Side-chain substitutions in an antibody against a Ramlibacter spore coat protein U domain

The target is a spore coat protein U domain-containing protein from Ramlibacter sp.: MELRARNCLQVIAVSLALTGGLAQAAGNSSMAVSAVVVSKSNCKFSSGTMALNFGNVDPASTVDATASTSTGFTCNGSAPMATFFISAGDGLYSTGPGARRMQHATVVTEFMAYSLSLSPSSATVPKGSAQTLTVTGTIQPFQFQNVRAGTYQDTVVITLTP

The starting Fv, numbered sequentially along each chain (H: marks heavy, L: light, and target residues have no prefix): VH: QVQLLQSGAELVRPGASVTLSCKASGYVFTYHVLHWVKQTPVRGLDWIGAFAPVSGRSASNQKVKGRAILTADKSSSTAYMELRSLTSEDSAVYYCTRDQDGIKLPVWGTGTTVTVSS VL: DVLMTQTPLSLPVSLGGQASISCRSSQSLRLSKGGYLLEWYLQKPGQSPKLLIYKGSNRFSGVPDRFSGSGSGTDFTLKISRVETEDLGVYYCFQSQYEPFTFGGGTKLEIK

Co-folded model of the target and the binder:
Amino acid sequence: MELRARNCLQVIAVSLALTGGLAQAAGNSSMAVSAVVVSKSNCKFSSGTMALNFGNVDPASTVDATASTSTGFTCNGSAPMATFFISAGDGLYSTGPGARRMQHATVVTEFMAYSLSLSPSSATVPKGSAQTLTVTGTIQPFQFQNVRAGTYQDTVVITLTP
Amino acid sequence: QVQLLQSGAELVRPGASVTLSCKASGYVFTYHVLHWVKQTPVRGLDWIGAFAPVSGRSASNQKVKGRAILTADKSSSTAYMELRSLTSEDSAVYYCTRDQDGIKLPVWGTGTTVTVSS
Amino acid sequence: DVLMTQTPLSLPVSLGGQASISCRSSQSLRLSKGGYLLEWYLQKPGQSPKLLIYKGSNRFSGVPDRFSGSGSGTDFTLKISRVETEDLGVYYCFQSQYEPFTFGGGTKLEIK
Repeated sequence: MELRARNCLQVIAVSLALTGGLAQAAGNSSMAVSAVVVSKSNCKFSSGTMALNFGNVDPASTVDATASTSTGFTCNGSAPMATFFISAGDGLYSTGPGARRMQHATVVTEFMAYSLSLSPSSATVPKGSAQTLTVTGTIQPFQFQNVRAGTYQDTVVITLTP
Repeated sequence: QVQLLQSGAELVRPGASVTLSCKASGYVFTYHVLHWVKQTPVRGLDWIGAFAPVSGRSASNQKVKGRAILTADKSSSTAYMELRSLTSEDSAVYYCTRDQDGIKLPVWGTGTTVTVSS
Repeated sequence: DVLMTQTPLSLPVSLGGQASISCRSSQSLRLSKGGYLLEWYLQKPGQSPKLLIYKGSNRFSGVPDRFSGSGSGTDFTLKISRVETEDLGVYYCFQSQYEPFTFGGGTKLEIK
């Protein structure tokens, strides 16, 4: 008769223990950048989007917060070799060329600056050969320390041009 | 230099609406968040809300929820606050003020006096 | 709402003397690395408020070093050494940790 009540209490007790562990991370910030990838002419990315997720960043940390993500692309054409260029836009909340920042998801007054690097940004390769773009994001300690906790987001356009 | 030029004094009747403007200059309008702050002799300074021109997002004090509408025109670098259903309690000086690089409210406008009388 | 309680409401001081203004918040304003989201402003008669101290203890550009902010958690202090006539006016503390953002009620610094 009371087995159902005991099972509910066991589930509740497990949830409370997990909640206690999550409370210790309350000072951290979660940061993510999504990317819309644009292919032009003879070059194509294998996916239309990428996600760069820094995860939880401890604002007391003294080391860079980094994240990277990769996607495939190919460039074709009539020549045996293909040249490509890859660029990243400044995002939605930029304060100037190359001055990228994320906005807090719920607190409209809060931003966090970050940087991106692309590897490769250009090259000449055999046509049709499989290529990989790696996007690396970096947030330095002075950019994430002593700021409002919470989720920060941005969207960047990455363009692949022949 | 950075300036926040506020509209002139307003004399309005109870129940009416007023729109205050704050023209920003000396910086790129979308780079920084604008706030509105009310001042009366009795209550001192009261935060009304904030508007982020870059995203069009706003937040406001619950005390004025539904009555205070925060907007901006990016092409003219001008922020607006419409305050509806005015009462004598809305008689105050209203400031626009701006964040800077994570520092709260270092730049203030000159204020607009609103007087609500019948 | 976070209540910001300033004391005293009026603070008479001699020129060249020292002043200490207290601000207490109803909730902690602490950030993870020991900073806190608390600002101090001075409003002189007929003027807009001016920022003095941000994030609890950082002097804003152009603010003399006779101004200092300190505190922890819920108790904050603005100290002014060697008070000058240009320091007279009303001082406000401000928190931006929790919406709605809130100011203290003000402390009027005046000459004895």

All structures and effects on binding here are computed predictions, not measurements.

1. The first variant changes H:Tyr31 to Ser in CDR-H1 and L:Leu37 to Arg in CDR-L1. The tyrosine lies against Ser94 and Thr95 and hydrogen-bonds to the Thr95 and Gly96 backbone, while the leucine rests on Arg148. The predicted result is a loss of binding relative to the starting design, our reference. L:Arg37 forms a salt bridge with Glu110, but H:Ser31 no longer reaches Ser94 or Gly96, and H:Val54 slips off Phe111. The lost packing may outweigh the new charge pair.

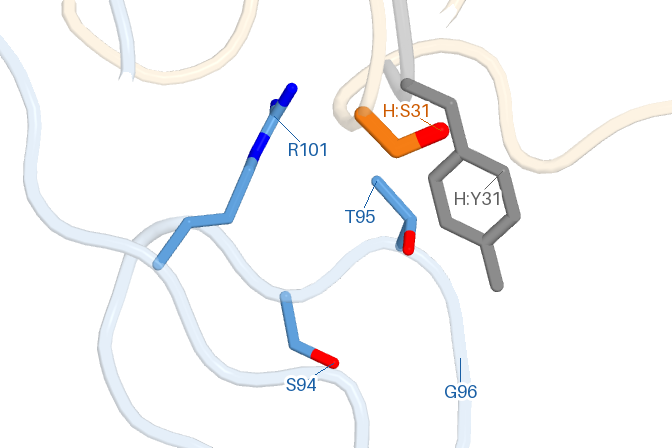
H:Tyr31 to Ser beside Ser94, Thr95, Gly96 and Arg101, with the old side chain gray, the new one orange and the target blue. The close-ups each come from a single predicted structure, whose polar contacts are dashed; the text follows the consensus of the predictions, so the two can differ.

2. H:Tyr31, on that same target loop, goes to Leu, and H:Asp99, a CDR-H3 residue grazing Thr109, goes to Glu. The pair leaves the antibody a much weaker predicted binder. The model cannot place it confidently. Leucine lacks a hydrogen-bonding side chain and glutamate needs extra room, so either could be responsible.

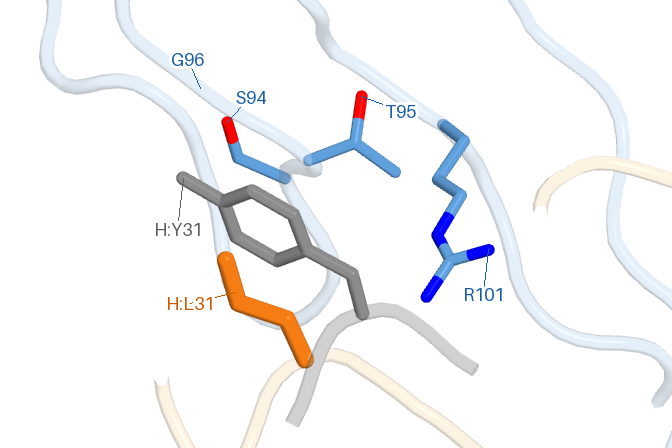
H:Tyr31 to Leu, with Ser94, Thr95, Gly96 and Arg101.

3. L:Phe101 to Tyr adds a hydroxyl to a CDR-L3 ring that sits against Thr109. Compared with the reference, the computed outcome is positive for binding. The ring keeps its packing and now hydrogen-bonds to Thr109 and Arg148, which probably more than repays a lost backbone bond from L:Lys33 to Asn146. This becomes the reference.

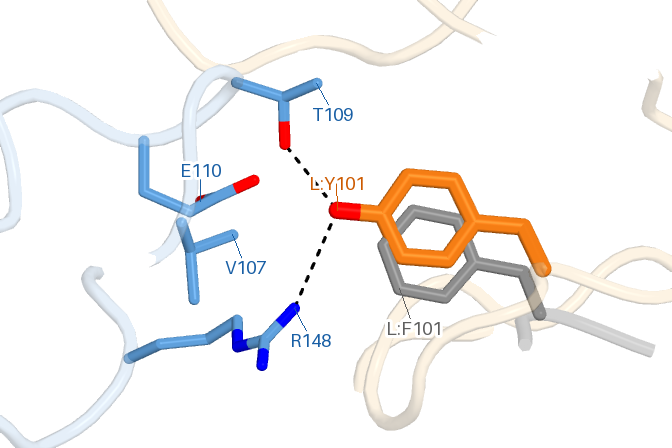
L:Phe101 to Tyr among Val107, Thr109, Glu110 and Arg148.

4. Next come L:Leu31 to Glu and L:Leu37 to Val in CDR-L1, with L:Ser96 to Arg in CDR-L3. Both leucines lean on Arg148, and the serine's backbone hydrogen-bonds to it. Predicted binding worsens sharply. The backbone bond survives, but neither L:Glu31 nor L:Val37 holds a steady contact. The salt bridge from H:Lys104 to Glu110 also goes, as does packing on Pro59 and Gln145. Removing both leucines while adding a positive charge near Arg148 may unsettle this whole side.

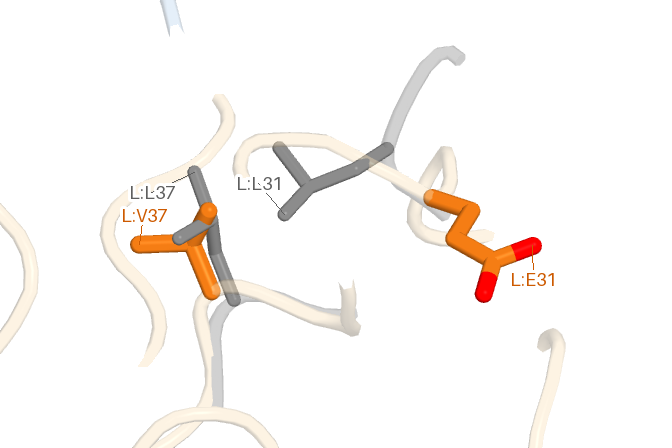
L:Leu31 to Glu and L:Leu37 to Val, with the old binder laid onto the new pose and no target residue close enough to draw.

5. This variant combines H:Tyr31 to Gln, H:Ser58 to Asn in CDR-H2 and H:Asp101 to Lys in CDR-H3. The tyrosine covers Ser94 through Gly96, while the serine only brushes Val108 and the aspartate Thr95. The antibody is expected to grip the target far worse. H:Gln31 packs on Thr95 and bonds to its backbone, H:Asn58 stays marginal, and H:Lys101 finds no lasting partner. L:Tyr101 loses its bond to Arg148. The charge reversal could disturb CDR-H3, but its effect is not isolated.

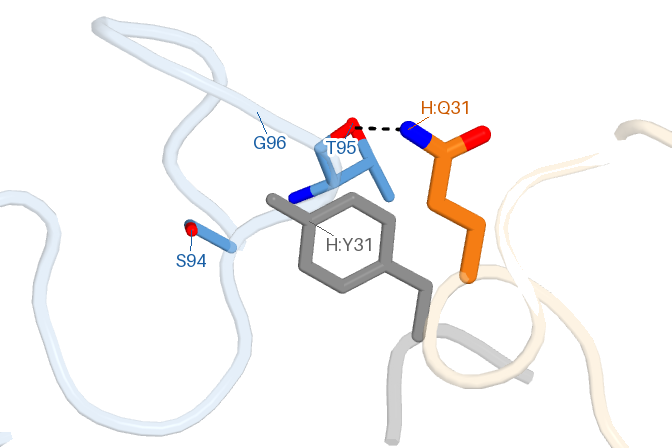
H:Tyr31 to Gln, with Ser94, Thr95 and Gly96.

6. H:Arg57 to Thr replaces a CDR-H2 residue that hydrogen-bonds to Gln103 and lies across Val108. It comes with L:Tyr101 to Glu, at the ring bonded to Thr109 and Arg148. The prediction is a large loss of affinity. Both replacements make only glancing contact, and L:Lys55 lets go of the Asn146 backbone. Threonine is probably too short, and glutamate lacks the ring's packing surface.

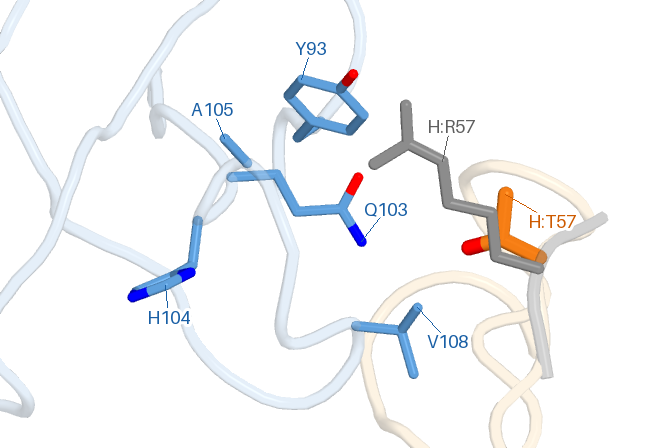
H:Arg57 to Thr near Tyr93, Gln103, His104, Ala105 and Val108.

7. H:Val33, packed against Thr109 and Phe111 from CDR-H1, becomes Leu. So does L:Lys55, which hydrogen-bonds to the Asn146 backbone from CDR-L2. The computed result is a heavy loss of binding against the reference. No reliable pose emerges. Leucine may crowd the valine's site, and it cannot supply the lysine's hydrogen bond.

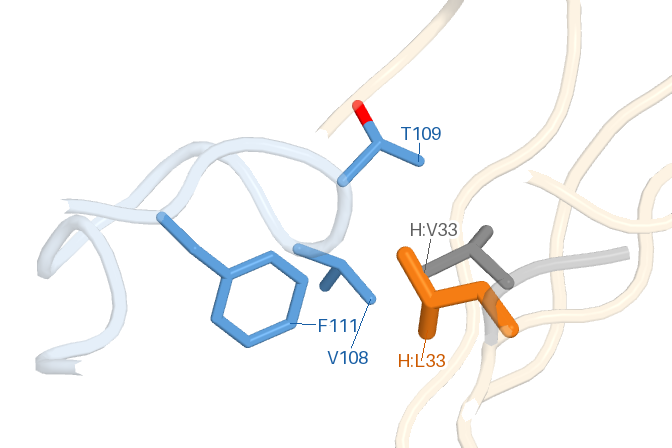
H:Val33 to Leu beside Val108, Thr109 and Phe111.

8. Here the substitutions are H:His35 to Arg in CDR-H1, and L:Leu31 to Ile and L:Ser32 to Trp in CDR-L1. The original residues touch Thr109, Arg148 and Pro59, respectively. The changes leave a far weaker binder in the model. Its placement is too uncertain to read contacts from, though arginine and tryptophan may simply be too bulky here.

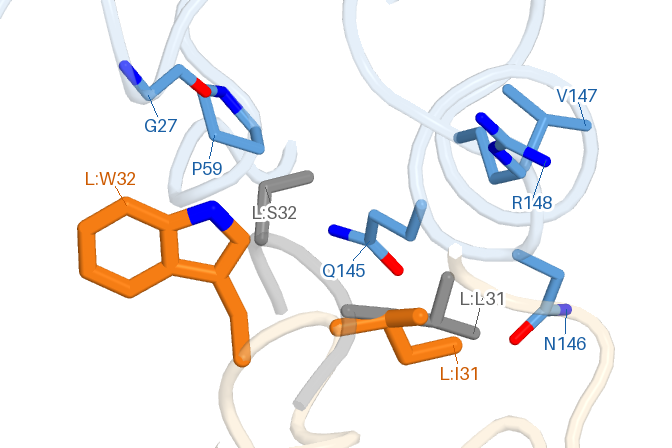
L:Ser32 to Trp and L:Leu31 to Ile, with the variant laid onto the earlier pose near Pro59, Gln145, Asn146 and Arg148.

9. H:Gln100 to Glu adds a charge at a CDR-H3 position with no steady target contact. Against the reference, the computed outcome is negative for binding. The glutamate finds no partner either, yet L:Leu37 and L:Ser96 lose Arg148, and L:Lys55 loses Asn146. The effect seems indirect, and the contacts do not reveal its cause.

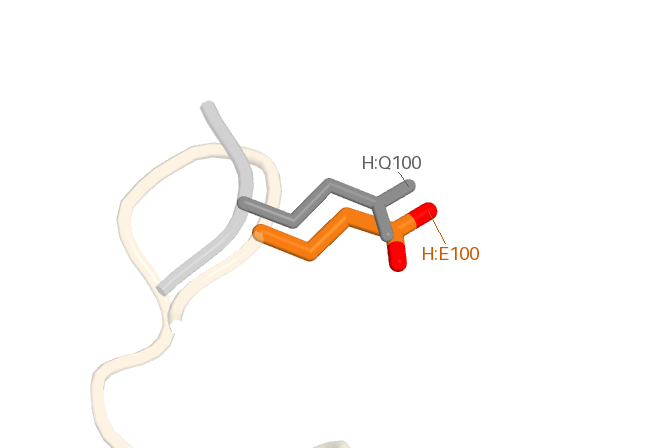
H:Gln100 to Glu, with no target residue near enough to draw.

10. L:Leu37 to Ser trims a side chain resting on Arg148. Predicted binding holds about level. The serine makes no steady contact and L:Tyr101 loses its bond to Arg148, but L:Ser32, L:Lys33 and L:Gly35 gain hydrogen bonds to Asn146. The trade appears even, and the reference keeps its leucine.

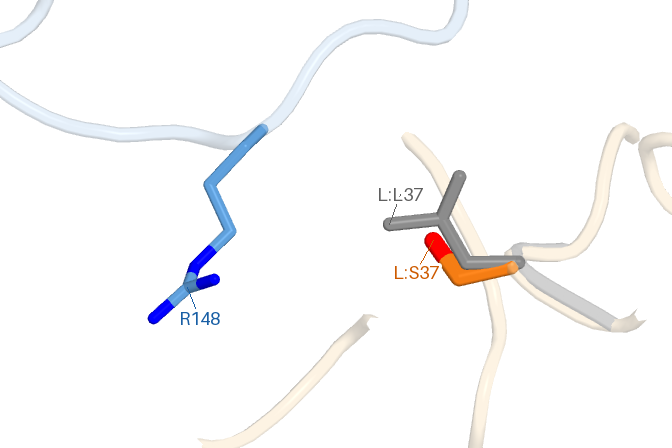
L:Leu37 to Ser, with Arg148.

11. H:Tyr31 to Asn, at the Ser94 to Gly96 loop, is paired with H:Val54 to Ile, where CDR-H2 meets Tyr93. The antibody is predicted to grip the target better. H:Asn31 packs on Thr95 and bonds to its backbone, H:Ile54 spans Tyr93 and Phe111, and L:Ser32 gains a bond to the Pro59 backbone. The larger isoleucine plausibly fills the space between the aromatic rings, though neither substitution is tested alone. Both carry forward.

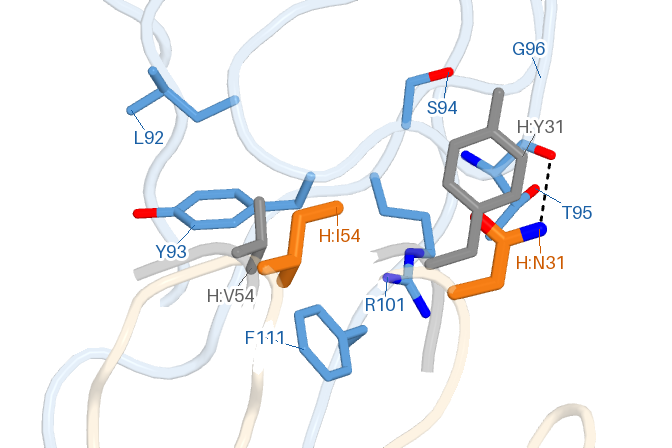
H:Tyr31 to Asn and H:Val54 to Ile, with Tyr93, Ser94, Thr95, Gly96, Arg101 and Phe111.

12. H:Val33 to Leu, against Thr109 and Phe111, now accompanies H:Arg57 to Val. In this reference the arginine packs on Gln103 and Val108 and hydrogen-bonds to Gln103 and the backbone of His104 and Ala105. The predicted outcome is a steep loss of affinity. There is no trustworthy pose. Valine cannot make the arginine's bonds, and H:Leu33 may again fit poorly.

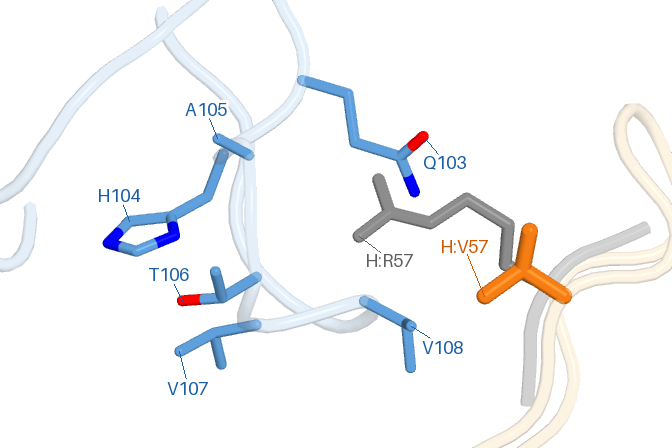
H:Arg57 to Val, with the variant laid onto the earlier pose beside Gln103 through Val108.

13. H:Arg57 to Asn puts a short polar residue in place of the one reaching Gln103, His104 and Ala105. The modelled result is a loss of binding relative to the reference. Asparagine keeps only the packing on Val108, and L:Ser32 loses its bond to Pro59. Polarity alone seems insufficient without arginine's length.

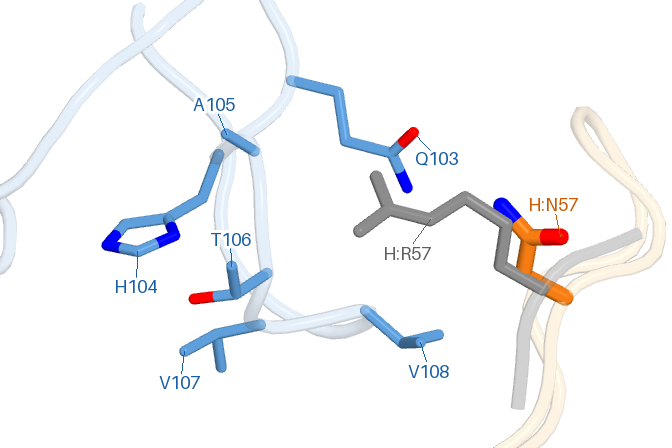
H:Arg57 to Asn alongside Gln103 through Val108.

14. This variant joins H:Ala52 to Ser in CDR-H2 with L:Gly35 to Ile and L:Leu37 to Ser in CDR-L1. The alanine skims Gln103 and Val108, the glycine has no steady contact, and the leucine rests on Arg148. Together they make a stronger predicted binder. H:Ser52 remains peripheral and L:Ser37 leaves Arg148, but L:Ile35 and L:Ser32 pack on Gln145, L:Leu31 meets Arg148, and L:Lys55 gains a bond to Asn146. L:Ser32 gives up its bond to Pro59, and L:Ser96 its bond to Arg148. Since L:Ser37 alone was neutral earlier, the packing on Gln145 is a plausible, unproven source of the gain. All three enter the reference.

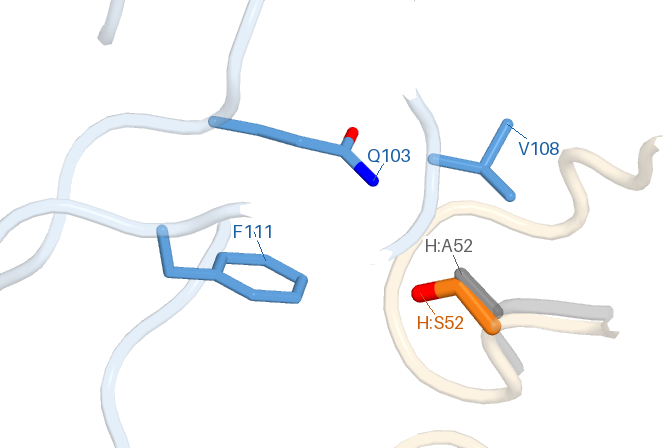
H:Ala52 to Ser near Gln103, Val108 and Phe111.

15. H:Arg57 to Trp sets a large aromatic ring where arginine bonds to Gln103, His104 and Ala105. Against the reference, the computed outcome is strongly negative for binding. The model settles on no convincing pose, suggesting that bulk cannot replace a flexible hydrogen-bond donor.

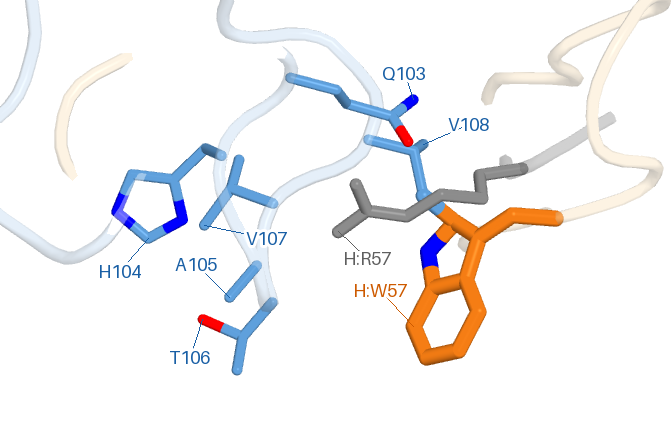
H:Arg57 to Trp alongside Gln103 through Val108.

The best design is variant 14, which has a confidently modelled interface and is predicted to bind far better than the start. It carries H:Asn31, H:Ser52, H:Ile54, L:Ile35, L:Ser37 and L:Tyr101.

Its sequence: VH: QVQLLQSGAELVRPGASVTLSCKASGYVFTNHVLHWVKQTPVRGLDWIGAFSPISGRSASNQKVKGRAILTADKSSSTAYMELRSLTSEDSAVYYCTRDQDGIKLPVWGTGTTVTVSS VL: DVLMTQTPLSLPVSLGGQASISCRSSQSLRLSKGIYSLEWYLQKPGQSPKLLIYKGSNRFSGVPDRFSGSGSGTDFTLKISRVETEDLGVYYCFQSQYEPYTFGGGTKLEIK

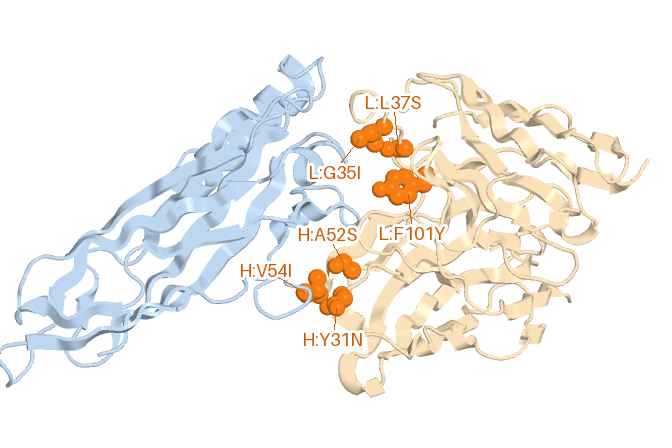
The final complex, with the target pale blue, the binder pale orange and side chains that differ from the start as orange spheres.

For this target, the predictions favor a long hydrogen-bond donor at H:Arg57, reaching Gln103 and the His104 and Ala105 backbone, and an aromatic ring with a hydroxyl at L:Tyr101, engaging Thr109 and Arg148. Single substitutions support both. With less certainty, they favor branched hydrophobic residues at H:Val33 and H:Ile54 around Phe111 and Tyr93, at L:Ile35 on Gln145 and at L:Leu31 on Arg148. Polar partners complete the modelled interface: H:Asn31 for the Thr95 backbone, H:Ser55 for Gln103, L:Lys55 for Asn146 and the positive H:Lys104 for Glu110.

The predictions argue against replacing H:Arg57 or putting glutamate at H:100, even though that position has no steady target contact. Enlarging H:Val33, H:His35 or L:Ser32, or adding charge around Arg148, also looks risky, although those changes appear only in combinations.